# Substitutions in a minibinder against Cryptosporidium Mediator subunit 31

A single tryptophan sits among the tyrosines, phenylalanines and glutamates of a largely helical site on the target, Mediator of RNA polymerase II transcription subunit 31 from Cryptosporidium.

Target sequence: MLSEGESELLIEDENPIARFSLELEFVQCLSNPDYLQWLSKEGYFEDESFVNYLKYLLYWCEFPYVKYISYPHCIKMLRLLQIEDFRKNLSKEEVIQIIREQQTYQWIYSDIKKEHLKL

Starting 65-residue minibinder: NPLSEKEIKEKLEELKKRVEEKFPGEEEIKANFLIFLEVAINYYLSQGDYEKATAFVKIFEKQLN

Predicted complex (target, then binder):
Amino acid sequence: MLSEGESELLIEDENPIARFSLELEFVQCLSNPDYLQWLSKEGYFEDESFVNYLKYLLYWCEFPYVKYISYPHCIKMLRLLQIEDFRKNLSKEEVIQIIREQQTYQWIYSDIKKEHLKL
Amino acid sequence: NPLSEKEIKEKLEELKKRVEEKFPGEEEIKANFLIFLEVAINYYLSQGDYEKATAFVKIFEKQLN
């Protein structure tokens, strides 16, 4: 089943596949602590339009879109990013470092999955 | 053949204009697309990854054509 949100942006042509792939990449980048830190330093978490965009992206947490997620940590991060106090805490280096350490551990554990994901 | 930083920023502004033209009156869709465009391209610019930023510009150009 193709996404309903993508259909609204489709007028013609190849737009659905490109939009889907780019938005998927954006969502999966939320698992990257350096990306989160950059978003915080640039002030995006205080930008109401960006916060609304994060809320819009929540549809990736649901079937069928969730099955395309290769980095499940991004789903957890997307849900946490809905919490204002969590967004504010991302300005703190120690919080970013905790996320990095947790993800390093998860990456070691998922080496077999990474061999199956050729990107 | 990646674009320079200046060229990428110029293309970003052109792409923003195309989004405004393609979705008149669709304020939520426009806002979501503009944020996506800006954040995606500016992130790779900030990392010095002009090859990736250029690739995104080209993909967006096709999508907004």

All structures and effects on binding come from computation, not measurement. Each step makes one or more substitutions in the template, the best binder design so far, and a variant replaces the template only if it comes out ahead.

## Step 1: I35→F + E38→D + Q63→F

Binder I35 and E38 lie in helix 2 and Q63 in helix 3, with no contacts to assign because the starting design has no reliable placement. The variant comes out behind in the prediction. Its placement is also uncertain, so contacts cannot explain the loss.

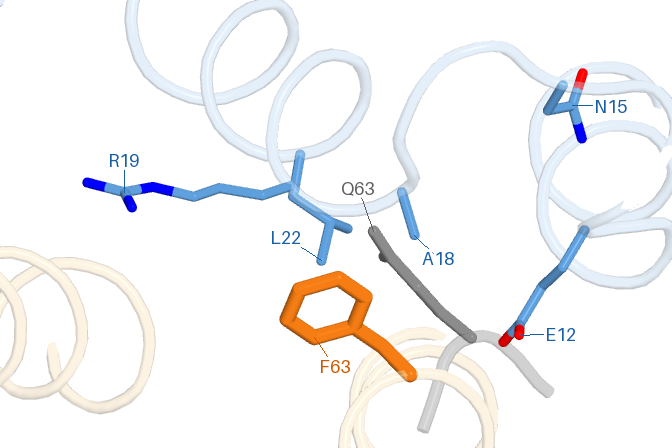
Q63→F near target E12, N15, A18, R19 and L22, with the old side chain gray, the new one orange and target residues blue. Throughout, dashed lines are the polar contacts of just the one model drawn; the discussion ignores those that don't recur across predictions.

## Step 2: Y43→N

Binder Y43, in helix 2 and without a defined partner, trades its ring for a small amide. This is a predicted loss. Less aromatic surface may be the cause, but neither design docks convincingly enough to tell.

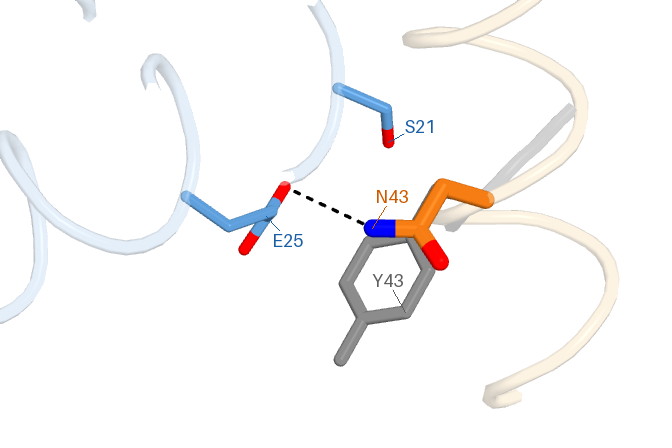
Y43→N with target S21 and E25, the old binder superimposed on the new pose.

## Step 3: F36→H

Histidine replaces binder F36 in helix 2, whose contacts are likewise unresolved. The variant comes out far ahead in the prediction and becomes the template.

The binder now has a defined pose, with H36 against target L22, E23 and Y53 and hydrogen-bonded to that tyrosine. Histidine keeps a flat ring but adds polar nitrogens, which probably suits a partly polar pocket better than phenylalanine does.

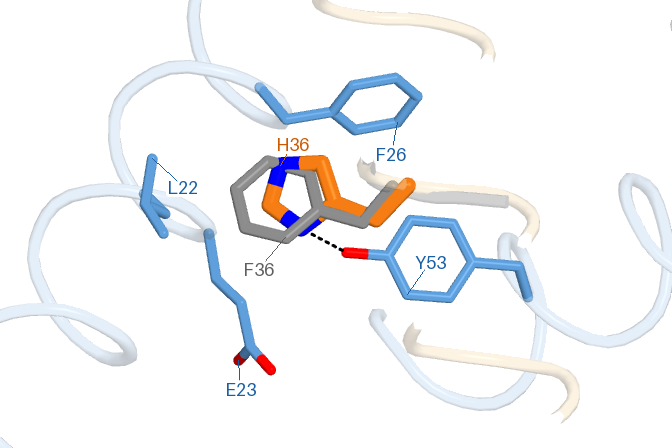
F36→H among target L22, E23, F26 and Y53.

## Step 4: H36→L

Leucine replaces binder H36, which touches target L22 and E23 and hydrogen-bonds to target Y53. A large predicted loss follows, so H36 stays.

L36 meets target L22, E23 and F26 but loses Y53, and the pose shifts. Binder I35 leaves target Y44 for S49, and the binder's own Y44 loses its hydrogen bond to target E25. With both leucine and phenylalanine trailing histidine, hydrophobic bulk alone seems insufficient here.

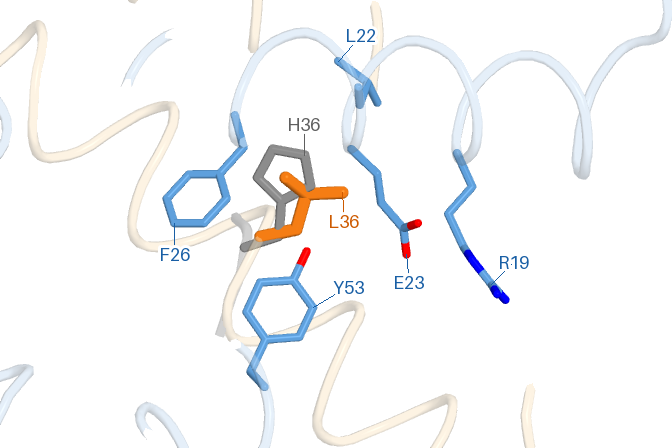
H36→L with target R19, L22, E23, F26 and Y53.

## Step 5: Y43→I + S46→V + Q63→L

Binder Y43 rests on target Y35 and W38, binder S46 hydrogen-bonds to that tryptophan, and binder Q63 touches target N15. The trio falls far behind in the prediction, and no reliable pose remains. Losing a ring and a hydrogen bond beside the tryptophan could be responsible, though the three effects cannot be separated.

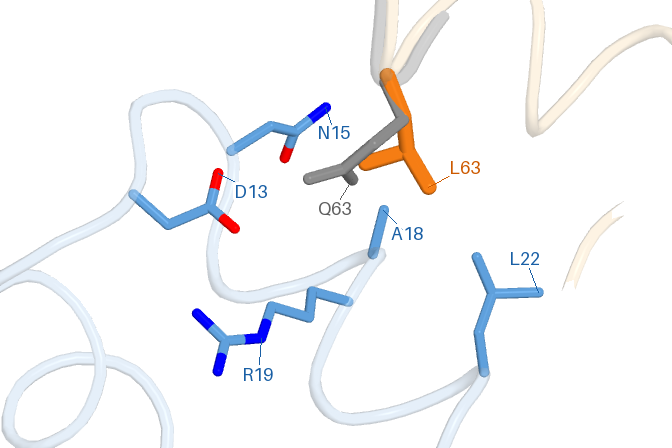
Q63→L near target N15, A18, R19 and L22, the variant superimposed on the earlier design's pose.

## Step 6: E38→I + Q63→L

Binder E38 only grazes target Y44, while binder Q63 lies against target N15. Making both hydrophobic brings a large predicted loss. The binder is no longer placed with confidence, perhaps because these peripheral positions are better served by side chains that interact well with water.

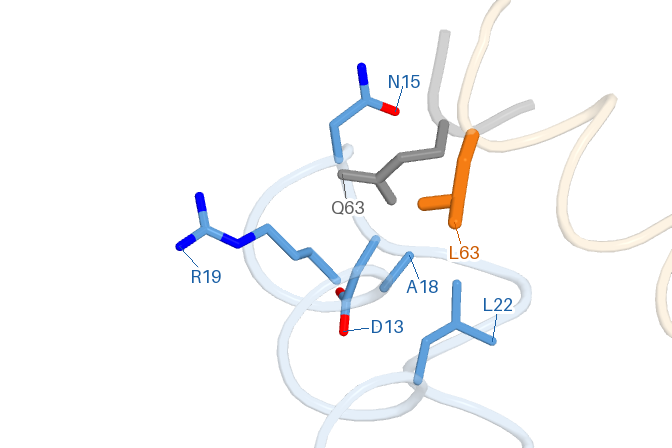
Q63→L beside target D13, N15, A18, R19 and L22.

## Step 7: I35→L + F60→I + Q63→L

Binder I35 nestles among target Y44, F50 and Y53. In helix 3, binder F60 and Q63 touch target L22 and N15, respectively. The prediction puts this variant far behind, without a dependable pose. The first two substitutions stay hydrophobic but alter shape, which may spoil the fit, although Q63→L could equally be the cause.

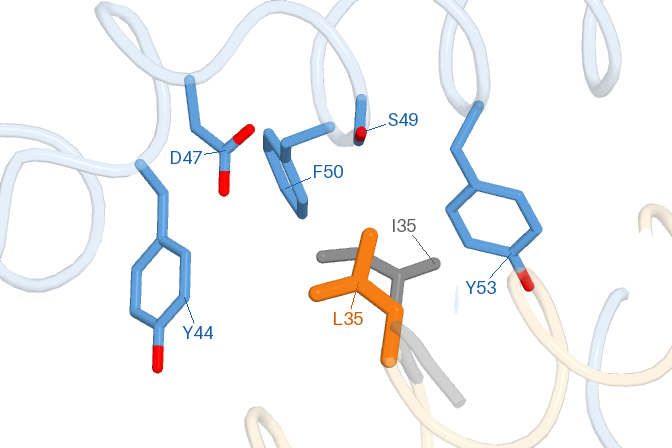
I35→L among target Y44, D47, S49, F50 and Y53.

## Step 8: F56→M

Binder F56, in helix 3, lies across target L22 and E25. Methionine comes out about level in the prediction, and the template keeps F56. M56 retains only the contact with target L22, suggesting that covering this leucine matters more than having a ring.

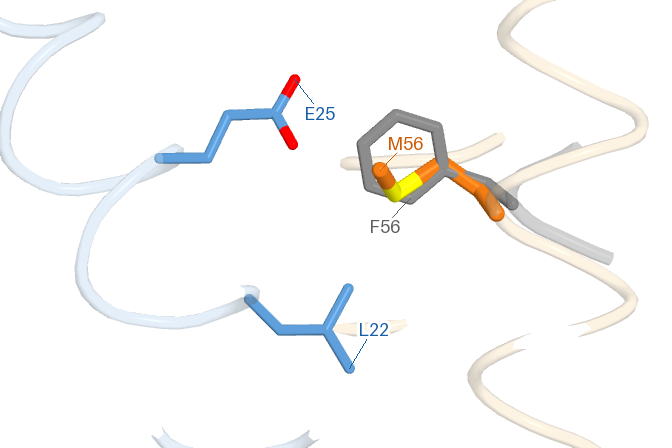
F56→M beside target L22 and E25.

## Step 9: I35→M + F56→Y

Binder I35 contacts target Y44, F50 and Y53, and binder F56 contacts target L22 and E25. The pair gives a predicted loss.

All those contacts persist, while M35 also reaches target S49 and Y56 hydrogen-bonds to target E25. The contacts do not explain the result, and they show that added interactions need not improve a design.

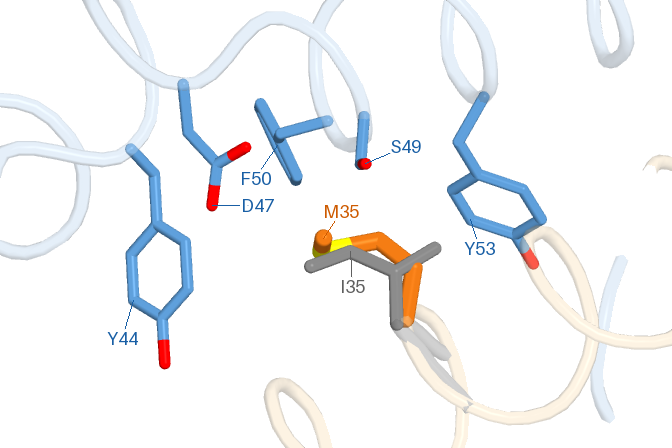
I35→M with target Y44, D47, S49, F50 and Y53.

## Step 10: N32→K + Y44→H

In helix 2, binder N32 leans on target Y53 and Y56, and binder Y44 hydrogen-bonds to target E25. The predicted loss is large, and the pose becomes uncertain. A long, charged lysine may fit poorly against the two target tyrosines, but its effect is not isolated.

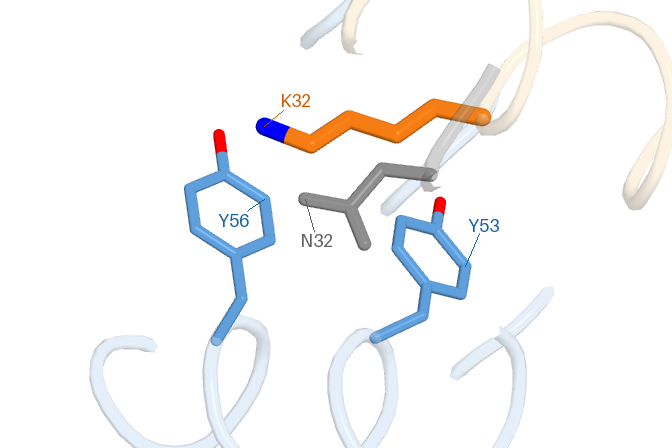
N32→K beside target Y53 and Y56.

## Step 11: Q63→D

Binder Q63, which touches target N15, becomes shorter and negatively charged. The variant comes out far behind in the prediction.

D63 does form a salt bridge with target R19, so the new contact alone does not account for the loss. One possibility is that a neutral amide is better tolerated near the target's acidic D13 and E14.

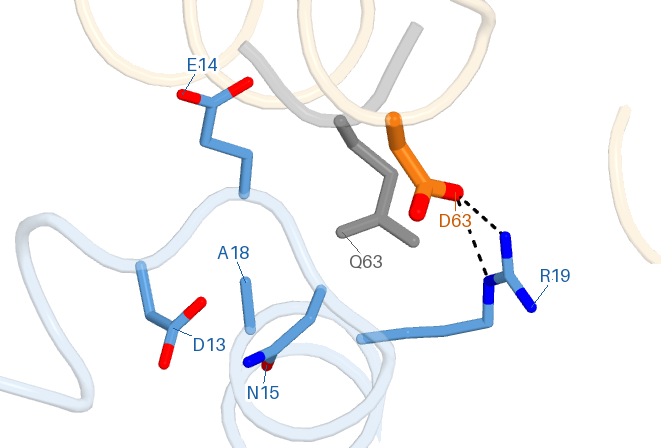
Q63→D with target D13, E14, N15, A18 and R19.

## Step 12: E38→L

Leucine replaces binder E38, which makes only glancing contact with target Y44. The result is a large predicted loss, with no trustworthy placement. So slight a contact cannot explain this. The glutamate may instead help by keeping one flank of helix 2 polar.

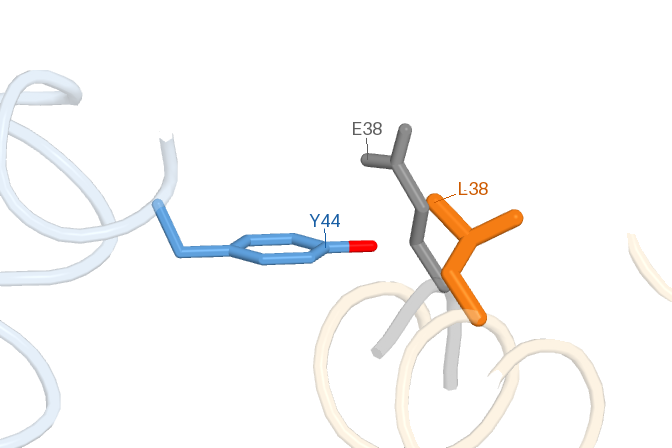
E38→L next to target Y44.

## Step 13: N42→D + F56→Y + F60→I

Binder N42, in helix 2, sits against target W38. Binder F56 and F60 share target L22, with F56 also reaching target E25. This combination lands far behind in the prediction and leaves the pose unresolved. A charge beside the tryptophan or reduced cover over the leucine could each contribute.

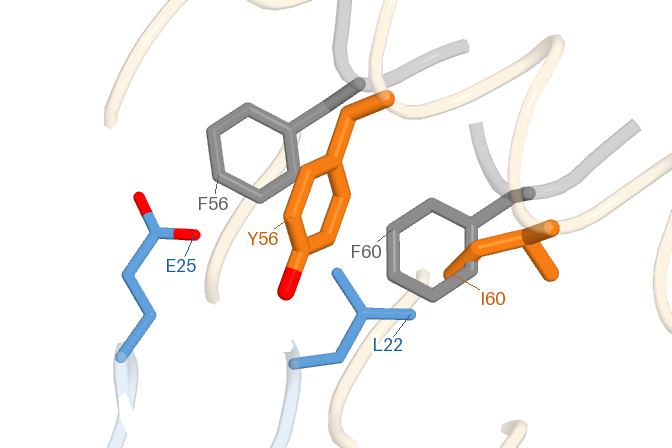
F56→Y and F60→I with target L22 and E25.

## Step 14: E38→M + V39→F

Binder E38 brushes target Y44, while its neighbour V39 fits between target F26, Y44 and F50. A large predicted loss results, and the binder has no settled position. Phenylalanine may overfill the space that valine occupies, but step 12 shows that replacing E38 can be costly by itself.

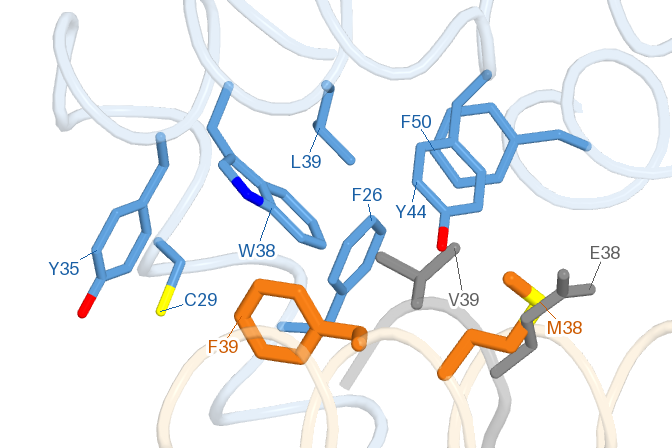
V39→F and E38→M near target F26, Y35, W38, L39, Y44 and F50.

## Step 15: F23→Y + Y44→A

Binder F23 lies in a loop with no consistent target contact, and binder Y44 hydrogen-bonds to target E25. The variant comes out ahead in the prediction, and both substitutions enter the template.

Neither new residue holds a contact with the target, but binder K52 now forms a salt bridge with target E25. Removing the bulky tyrosine may let the lysine approach, although a contribution from Y23 cannot be excluded.

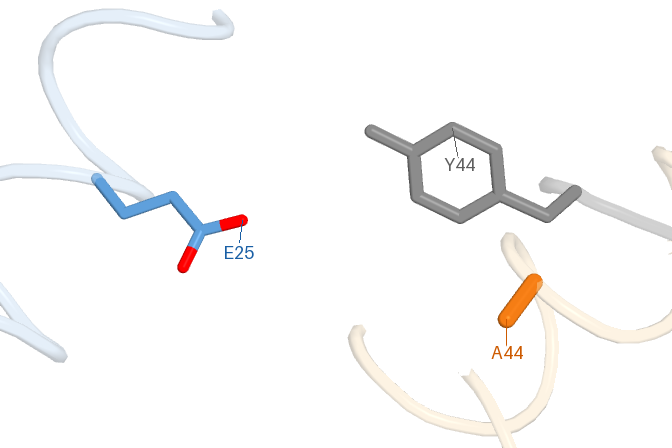
Binder Y44→A near target E25.

## Step 16: I35→M + Q63→F

In this template, binder I35 still sits among target Y44, F50 and Y53, while binder Q63 just reaches target L22. The predicted loss is large, with no credible pose. Both substitutions also appear in earlier losing combinations, hinting that a branched residue at 35 or an amide at 63 is preferred.

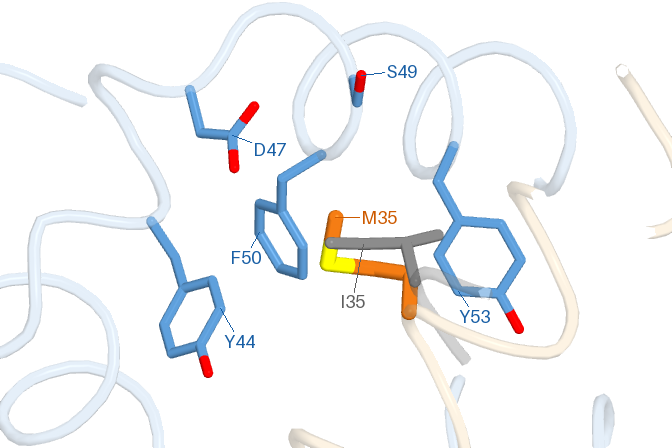
I35→M against target Y44, D47, S49, F50 and Y53.

## Step 17: E28→K + Y43→F

Binder E28, in helix 2, has no lasting target contact, and binder Y43 lies against target Y35 and W38. The variant drops far behind in the prediction and cannot be placed reliably. Phenylalanine preserves the ring, so the missing hydroxyl, the charge reversal or both may be responsible.

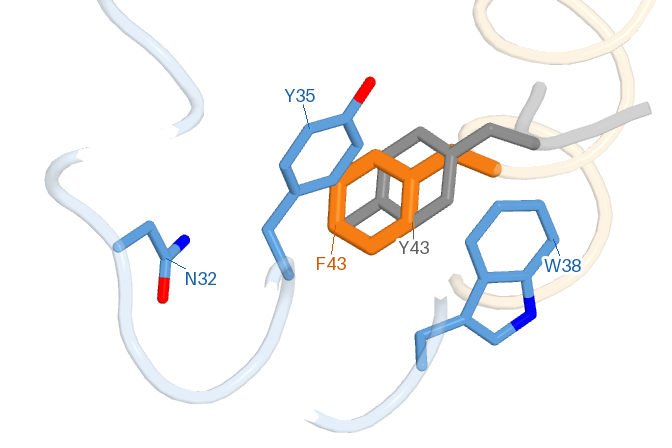
Y43→F with target N32, Y35 and W38.

## Step 18: A31→E + A55→R + I59→G

Binder A31 in helix 2 and A55 in helix 3 have no regular partners, while I59, also in helix 3, touches target L22. Together the substitutions yield a predicted gain and are carried forward.

R55 forms a salt bridge with target E25, and the one from binder K52 disappears. E31 skims target S49, and G59 lightly meets target A18 and L22. Arginine may be a better-placed partner for the glutamate, and glycine may ease crowding, but no substitution can be credited alone.

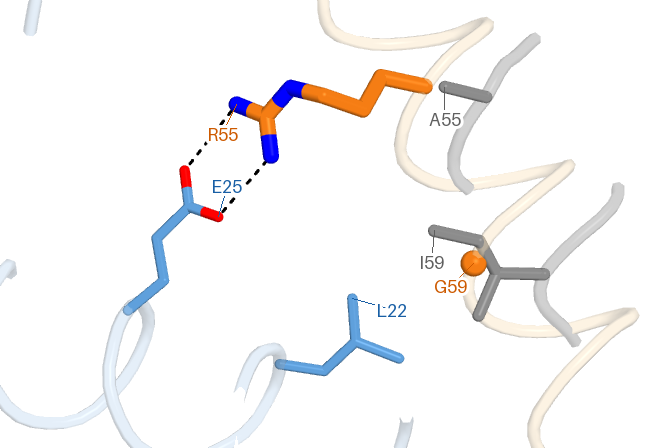
I59→G and A55→R with target L22 and E25.

## The final design and what the target favors

The step 18 variant is the best overall, far ahead of the start in the prediction. It carries F23→Y + A31→E + F36→H + Y44→A + A55→R + I59→G.

Final sequence: NPLSEKEIKEKLEELKKRVEEKYPGEEEIKENFLIHLEVAINYALSQGDYEKATRFVKGFEKQLN

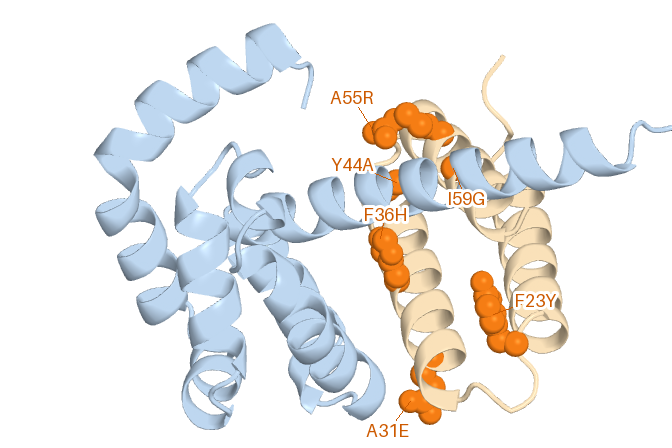
The final complex, with the target pale blue, the binder pale orange and side chains that differ from the start as orange spheres.

The predictions favor a binder whose helix 2 follows the target's aromatic surface. The clearest preference is for histidine at binder position 36, where it finally contacts target L22, E23, F26 and Y53 and hydrogen-bonds to Y53 and the L22 backbone. Nearby, the branched binder residues I35 and V39 meet target Y44 and F50, and the amide of binder N32 lies against target Y53 and Y56. Binder N42, Y43 and S46 offer target W38 an amide, a ring and a hydrogen bond. Support for these surrounding residues comes mostly from combined substitutions.

On helix 3, the favored arrangement covers target L22 with binder F56 and F60, with methionine about as good at 56. Both later predicted gains place a positive charge against target E25, first binder K52 and then R55. Neutral glutamine remains preferred at binder position 63, ending up against target R19.

The predictions argue against a purely hydrophobic residue at binder position 36, leucine in place of E38, asparagine at 43 and aspartate at 63. Less certainly, they also disfavor reshaping I35, enlarging V39 or making position 63 hydrophobic.